# Side-chain replacements in a minibinder against a DUF3828 protein

The target is a DUF3828 domain-containing protein from Alphaproteobacteria.

Target sequence: MRTLRPLLLFALGFMLAACGEAKPEADALRAAAVFYDIVLSARSSGVPDADMRARLRPVISSDLDSLLSQAAEAERRHTERVNNSEPPYLQGDIFSSLFEGATAYEIGTCDGDERRMQCEAMLAHEAEEPVQWTDRLVLVANGGPEDRRWLVDDILYGGDWDFASKGTLKSSLRAVIAEEE

Starting binder: MKIELTKYQIYLLFMISRPNPKELRDFAKNSGDEGAEEALEELMEKVEEAYKEYRKERDKRLNQ

In silico complex, binder last:
Amino acid sequence: MRTLRPLLLFALGFMLAACGEAKPEADALRAAAVFYDIVLSARSSGVPDADMRARLRPVISSDLDSLLSQAAEAERRHTERVNNSEPPYLQGDIFSSLFEGATAYEIGTCDGDERRMQCEAMLAHEAEEPVQWTDRLVLVANGGPEDRRWLVDDILYGGDWDFASKGTLKSSLRAVIAEEE
Amino acid sequence: MKIELTKYQIYLLFMISRPNPKELRDFAKNSGDEGAEEALEELMEKVEEAYKEYRKERDKRLNQ
Repeated sequence: MRTLRPLLLFALGFMLAACGEAKPEADALRAAAVFYDIVLSARSSGVPDADMRARLRPVISSDLDSLLSQAAEAERRHTERVNNSEPPYLQGDIFSSLFEGATAYEIGTCDGDERRMQCEAMLAHEAEEPVQWTDRLVLVANGGPEDRRWLVDDILYGGDWDFASKGTLKSSLRAVIAEEE
Repeated sequence: MKIELTKYQIYLLFMISRPNPKELRDFAKNSGDEGAEEALEELMEKVEEAYKEYRKERDKRLNQ
């Protein structure tokens, strides 16, 4: 007889979880996870190439996509100007504080409103000396309440070691674009 | 004997050394050459120092 009561409470708990599904933070968390799934699988260095940018395009903001494209062109002009005597300006994994990039991620707290979120990106690189750090992922909403999509707009780097990325992804891209104008 | 490396060559050496440091150490151990591990460590330290110097120059150019 007590089994019917636990089943009823379980069904009620399930209904309450389903009724709470529409929270923007949960949708932003899922979008952040999709972004890092792409980034970690690619293991790219520097400004991503055209194939990688096409893979990112569905999950990033139009502003970020435009900056990546402009930075790619700026890097191309730089490489031509220096005749391969200098590396690209941006090196290593630009989507993380760590030069080598992450091998694992966990999305922590997302905070914001229906139009803009920041999520903790808890990143790790598994090696002989494992490294863990937290970056912050900025997301913006596209569309209205019924068809809202969260898109990655920026990364706030949280690392503080030698060769860590500094500032934000967008500021780094803008600096490269401006240097090669 | 001295060699001159471009900034790009220093960057490439730095990139080669970072993903698989164990592989480089194993190469030196398996070489049979006494002192190979110490010589490799000294080389990697020089490469890292040169790369740090280049990074300071790059950061200045990018106003970072």

Nothing here is measured in a lab: both the structures and the outcomes are computed predictions.

## The far end of helix 3

Here Y54W with L62M lowers predicted binding relative to the starting binder. In that design, Y54 rests against target P87 and hydrogen-bonds to Q91, while L62 nestles among target Y89, A175, V176 and E179. The variant cannot be placed reliably, so its contacts offer no explanation.

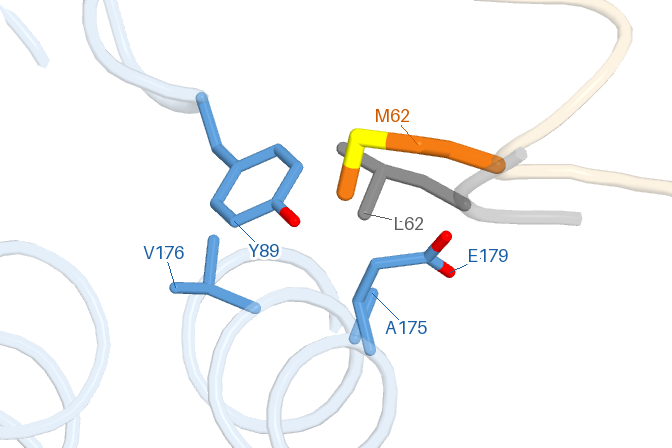
L62M beside target Y89, A175, V176 and E179, with the old side chain gray, the new one orange and the target blue. These views use one predicted model apiece and draw its polar contacts as dashes; only those that persist from model to model count as bonds in the text.

The Y54I/L62A variant is also expected to bind more weakly than the starting binder. Isoleucine lacks the hydroxyl that reaches target Q91 and only grazes P87, and alanine leaves leucine's largely nonpolar patch uncovered. Either loss could be responsible.

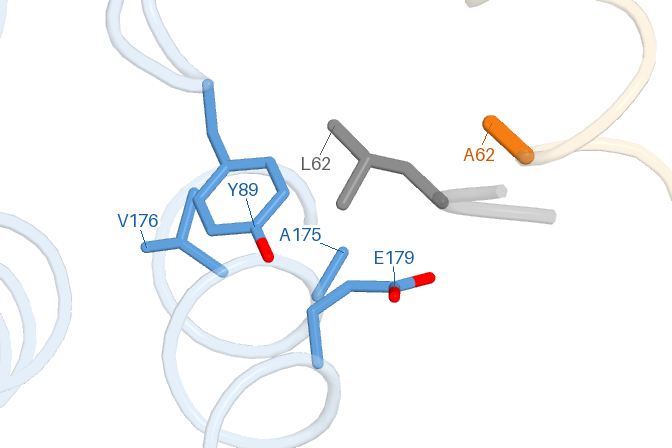
L62A with target Y89, A175, V176 and E179.

## Helix 1 and the loops facing it

Benchmarked against the starting binder, Y8H/P19F ranks higher for predicted binding. H8 keeps tyrosine's backbone pairing with target S85 and adds hydrogen bonds to N84 and the backbone of N84 and E86. Where proline makes no steady contact, F19 lies against target F99 and E100, and its backbone hydrogen-bonds to R43. Both a polar ring by a polar loop and a new aromatic contact could help. This becomes the current lead.

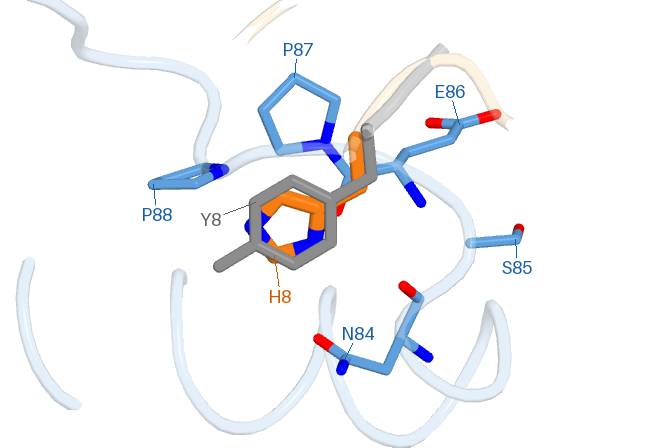
Y8H beside target N84, S85, E86, P87 and P88.

K7G with F19I weakens binding in the model. Glycine keeps the backbone bond to target S85 but gives up lysine's salt bridge to E86. I19 holds none of phenylalanine's contacts with target R43, F99 and E100, so being hydrophobic may not be enough here.

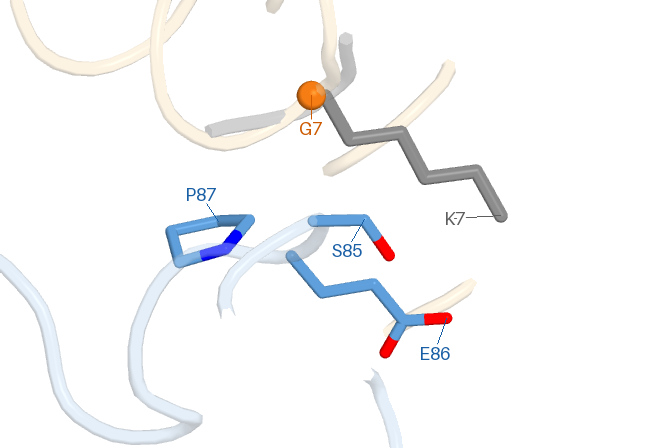
K7G with target S85, E86 and P87.

## Around target Q91, Y89 and F163

Predicted binding for N20Y/Y51M seems stronger than for the current lead. Y20, in a binder loop, has no steady contact, and the asparagine only brushes target R43. M51 stays against target F163 but loses tyrosine's hydrogen bond to Q91. Binder Y54 also loses its bond to Q91, while R55 gains one. A flexible methionine may let this region settle better, though neither replacement is tested alone. Both carry forward into the new lead.

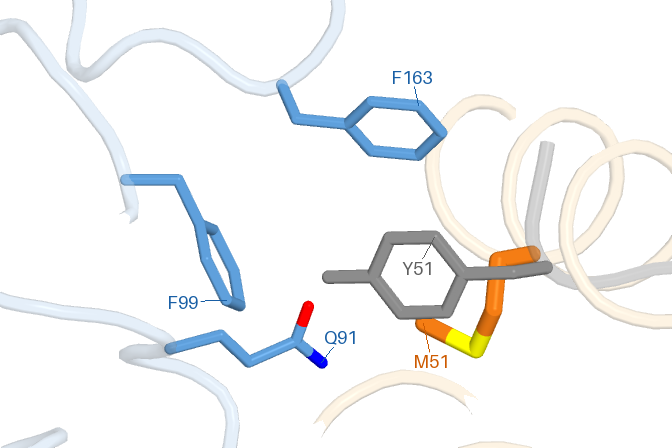
Y51M among target Q91, F99 and F163.

The R58V/L62A change seems to hurt predicted binding badly. R58 lies along target Y89 and hydrogen-bonds to its backbone, and L62 covers Y89 and the neighboring helix. Neither shorter side chain holds any contact, which probably leaves this end of the binder unanchored.

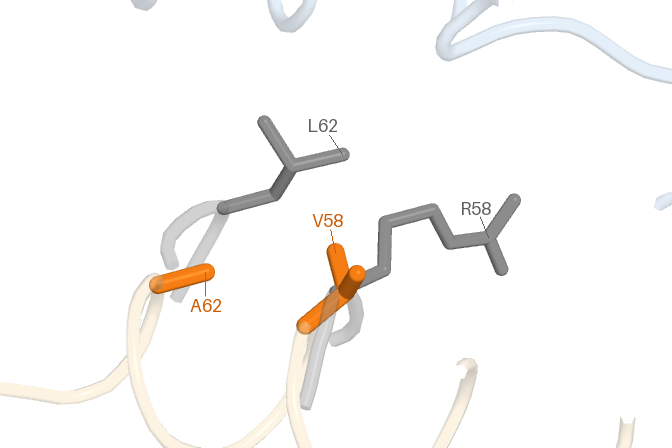
L62A and R58V, with the old binder laid onto the new pose and no target residue near enough to draw.

Here R18Y with L62F sharply lowers computed binding. The pair removes the arginine that forms a salt bridge with target E100 and puts a rigid ring into leucine's niche. No trustworthy pose emerges, so lost charge and poor fit are only guesses.

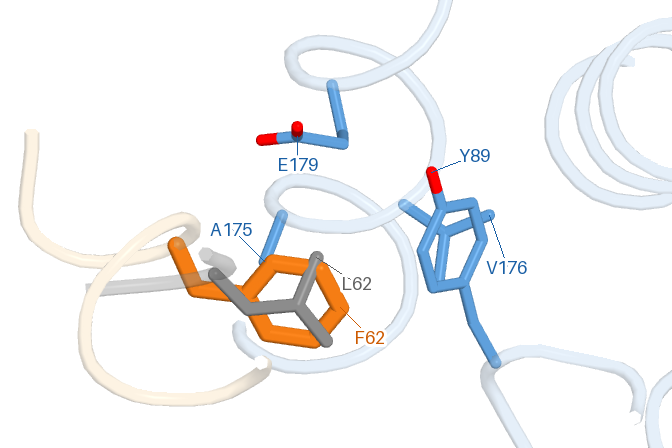
L62F with target Y89, A175, V176 and E179.

The K52Y/R61F variant is expected to bind more weakly than the current lead. The salt bridges from K52 to target D162 and from R61 to target E86 disappear. F61 moves onto the target's Y89/A175/V176/E179 patch, while binder F14, E48 and M51 leave F163. The new aromatic contact apparently does not pay for the shifted interface.

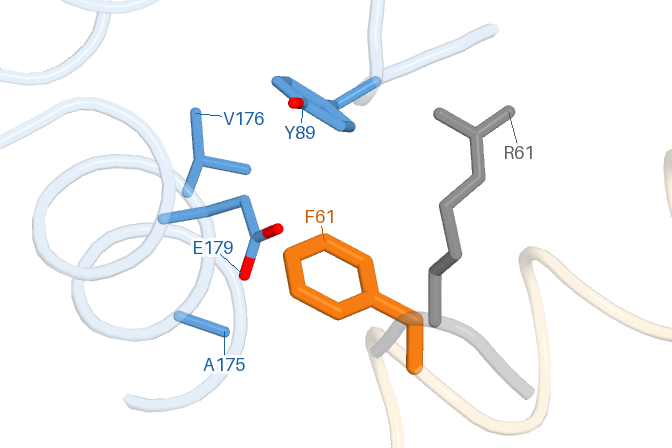
R61F near target Y89, A175, V176 and E179, with the old binder laid onto the new pose.

Against the current lead, R55L/R61H ranks far lower for predicted binding. Leucine still touches target F163 but cannot make arginine's hydrogen bonds to Q91 and the F163 backbone. H61 loses the salt bridge to target E86 and only skims E179. Long, charged side chains seem better suited to at least one of these sites.

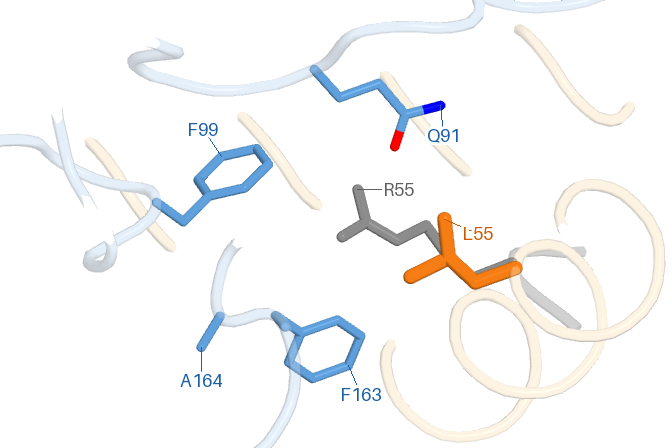
R55L with target Q91, F99, F163 and A164.

## The binder's ends

K7G with Q64N has essentially no effect on predicted binding, and the lead stays. K7 now only rests against target E86, without a salt bridge, and glycine preserves its backbone bond to S85. The shorter N64 loses just a faint touch on target S171 and A175. This suggests that F19I drives the earlier K7G/F19I decline, although the lead has changed since then.

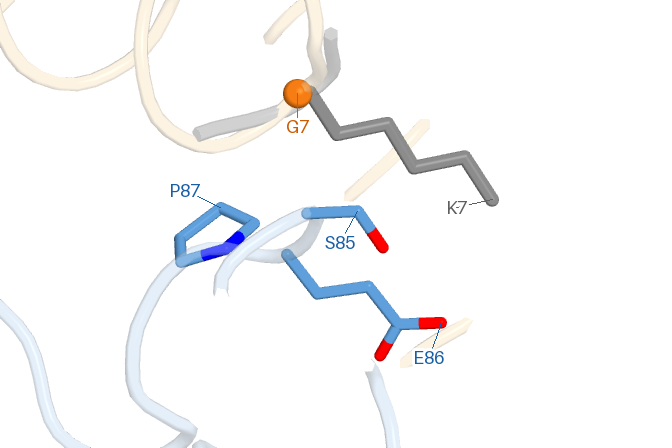
K7G beside target S85, E86 and P87.

## The F99/E100 and D162/F163 patches

Computed binding for R18M/K22R seems level with the current lead, which is retained. M18 loses the salt bridge to target E100 but still lies across F99 and E100, while R22 meets target E128 more fully than lysine does. Either the bridge matters little, or the new contact compensates.

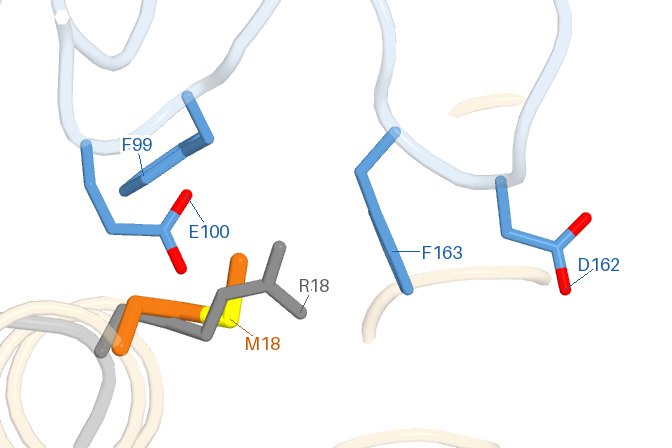
R18M with target F99, E100, D162 and F163.

The M15R/R55K change seems to do little to predicted binding, so neither replacement is kept. R15 covers target S45 and F99 as methionine does, presumably using its hydrocarbon stem. K55 stays against target F163 without arginine's hydrogen bonds, so those bonds may be dispensable when length and charge remain.

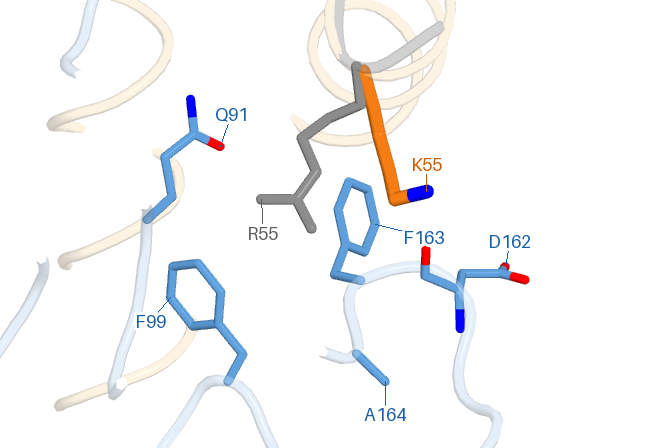
R55K near target Q91, F99, D162, F163 and A164.

Here R18Y with K52M greatly lowers predicted binding. Y18 trades the salt bridge to target E100 for a hydrogen bond, and M52 loses the bridge to target D162. Binder F14 and E48 also come away from F163. Since M18 is tolerated, lost charge at 18 is an incomplete explanation. The ring's bulk, or losing both bridges together, may matter.

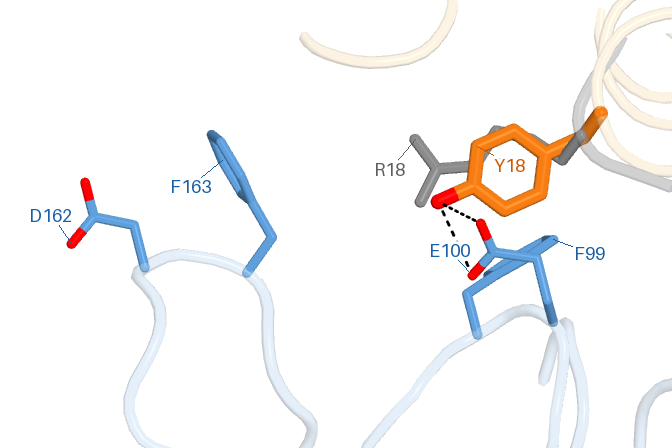
R18Y with target F99, E100, D162 and F163.

The F14I/M15P variant is expected to bind far more weakly than the current lead. F14 spans target F99 and F163, and isoleucine holds neither. P15 keeps F99 but loses target S45, and binder Y11 loses its hydrogen bond to S45 too. Proline lacks the backbone NH a helix needs, so distortion of helix 1 may add to the lost aromatic contact.

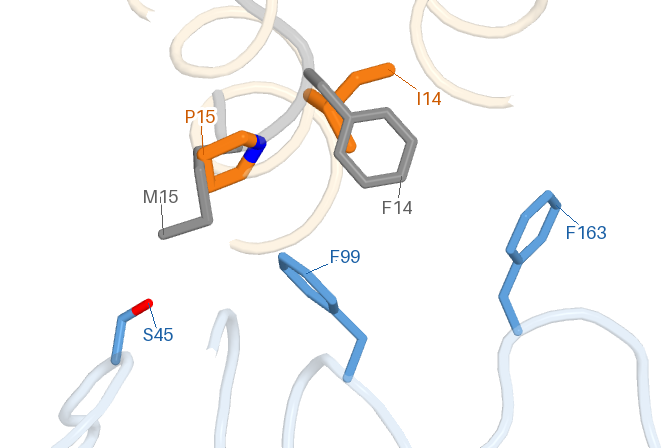
M15P and F14I with target S45, F99 and F163.

Benchmarked against the current lead, F19Y/K52L ranks about equal for predicted binding and is not adopted. Y19 keeps the ring against target R43, F99 and E100, though the backbone bond to R43 goes. L52 touches target D162 and F163 without a salt bridge. Unlike the Y52 and M52 variants, this one keeps binder F14 and E48 on F163, which may matter more than the charge.

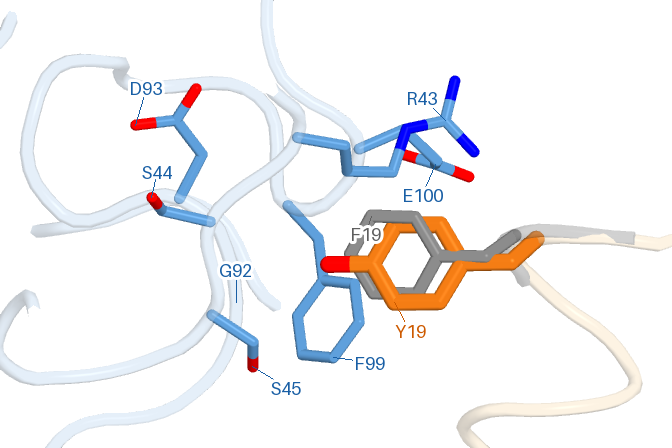
F19Y near target R43, S45, F99 and E100.

R55M with L62G severely weakens modelled binding. Methionine loses arginine's hydrogen bonds and only brushes target Q91 and F163. Glycine vacates the target's Y89/A175/V176/E179 patch and tends to destabilize helices, so both replacements plausibly loosen the grip of helix 3.

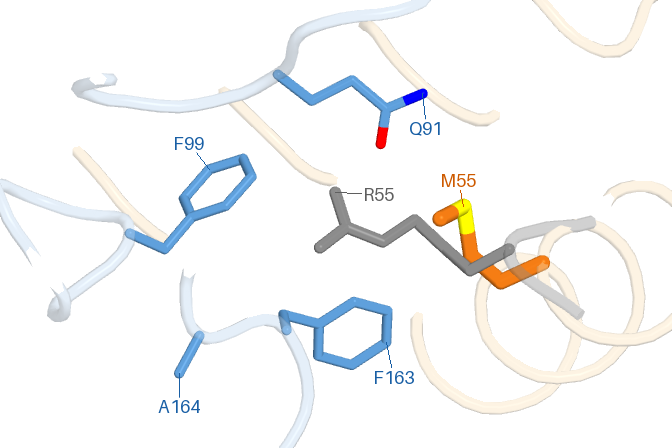
R55M with target Q91, F99, F163 and A164.

## What this target wants from a binder

The best design carries Y8H, P19F, N20Y and Y51M. It is predicted to bind far better than the starting binder, with a confidently modelled interface.

Final binder: MKIELTKHQIYLLFMISRFYPKELRDFAKNSGDEGAEEALEELMEKVEEAMKEYRKERDKRLNQ

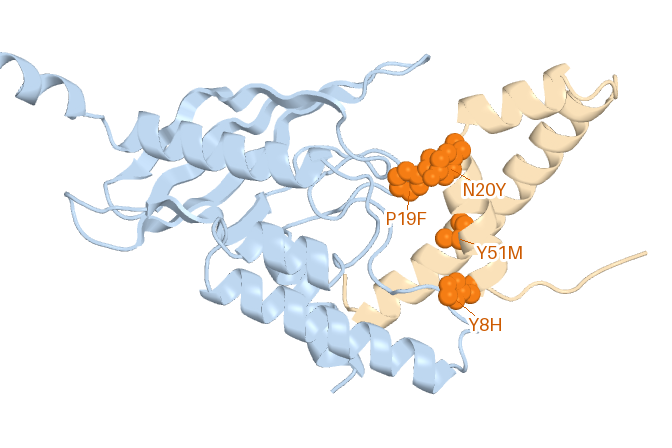
The final complex, with the target pale blue, the binder pale orange and the side chains that differ from the start as orange spheres.

Replacements come in pairs throughout, so preferences at single positions are inferences. On binder helix 1, the predictions favor histidine at 8 for the target's N84–P87 loop, phenylalanine at 14 between target F99 and F163, and an aromatic ring at 19. Long, flexible side chains, either methionine or arginine, suit 15 and 18. Y11, never replaced, also sits in the interface, against target S45, P87, P88 and Q91.

On helix 3, the predictions favor methionine at 51, lysine or leucine at 52, and a long positive side chain at 55, all around target F163. They also favor keeping Y54 by target P87, R58 by Y89, R61 by E86, and especially L62 in the Y89/A175/V176/E179 patch, since every variant that alters L62 fares worse.

The side chains at binder positions 7 and 64 look forgiving. The changes to avoid, on these predictions, are proline within helix 1, isoleucine at 14 or 19, tyrosine at 18, uncharged residues at 55 or 61, and anything that pulls the binder off target F163 or Y89.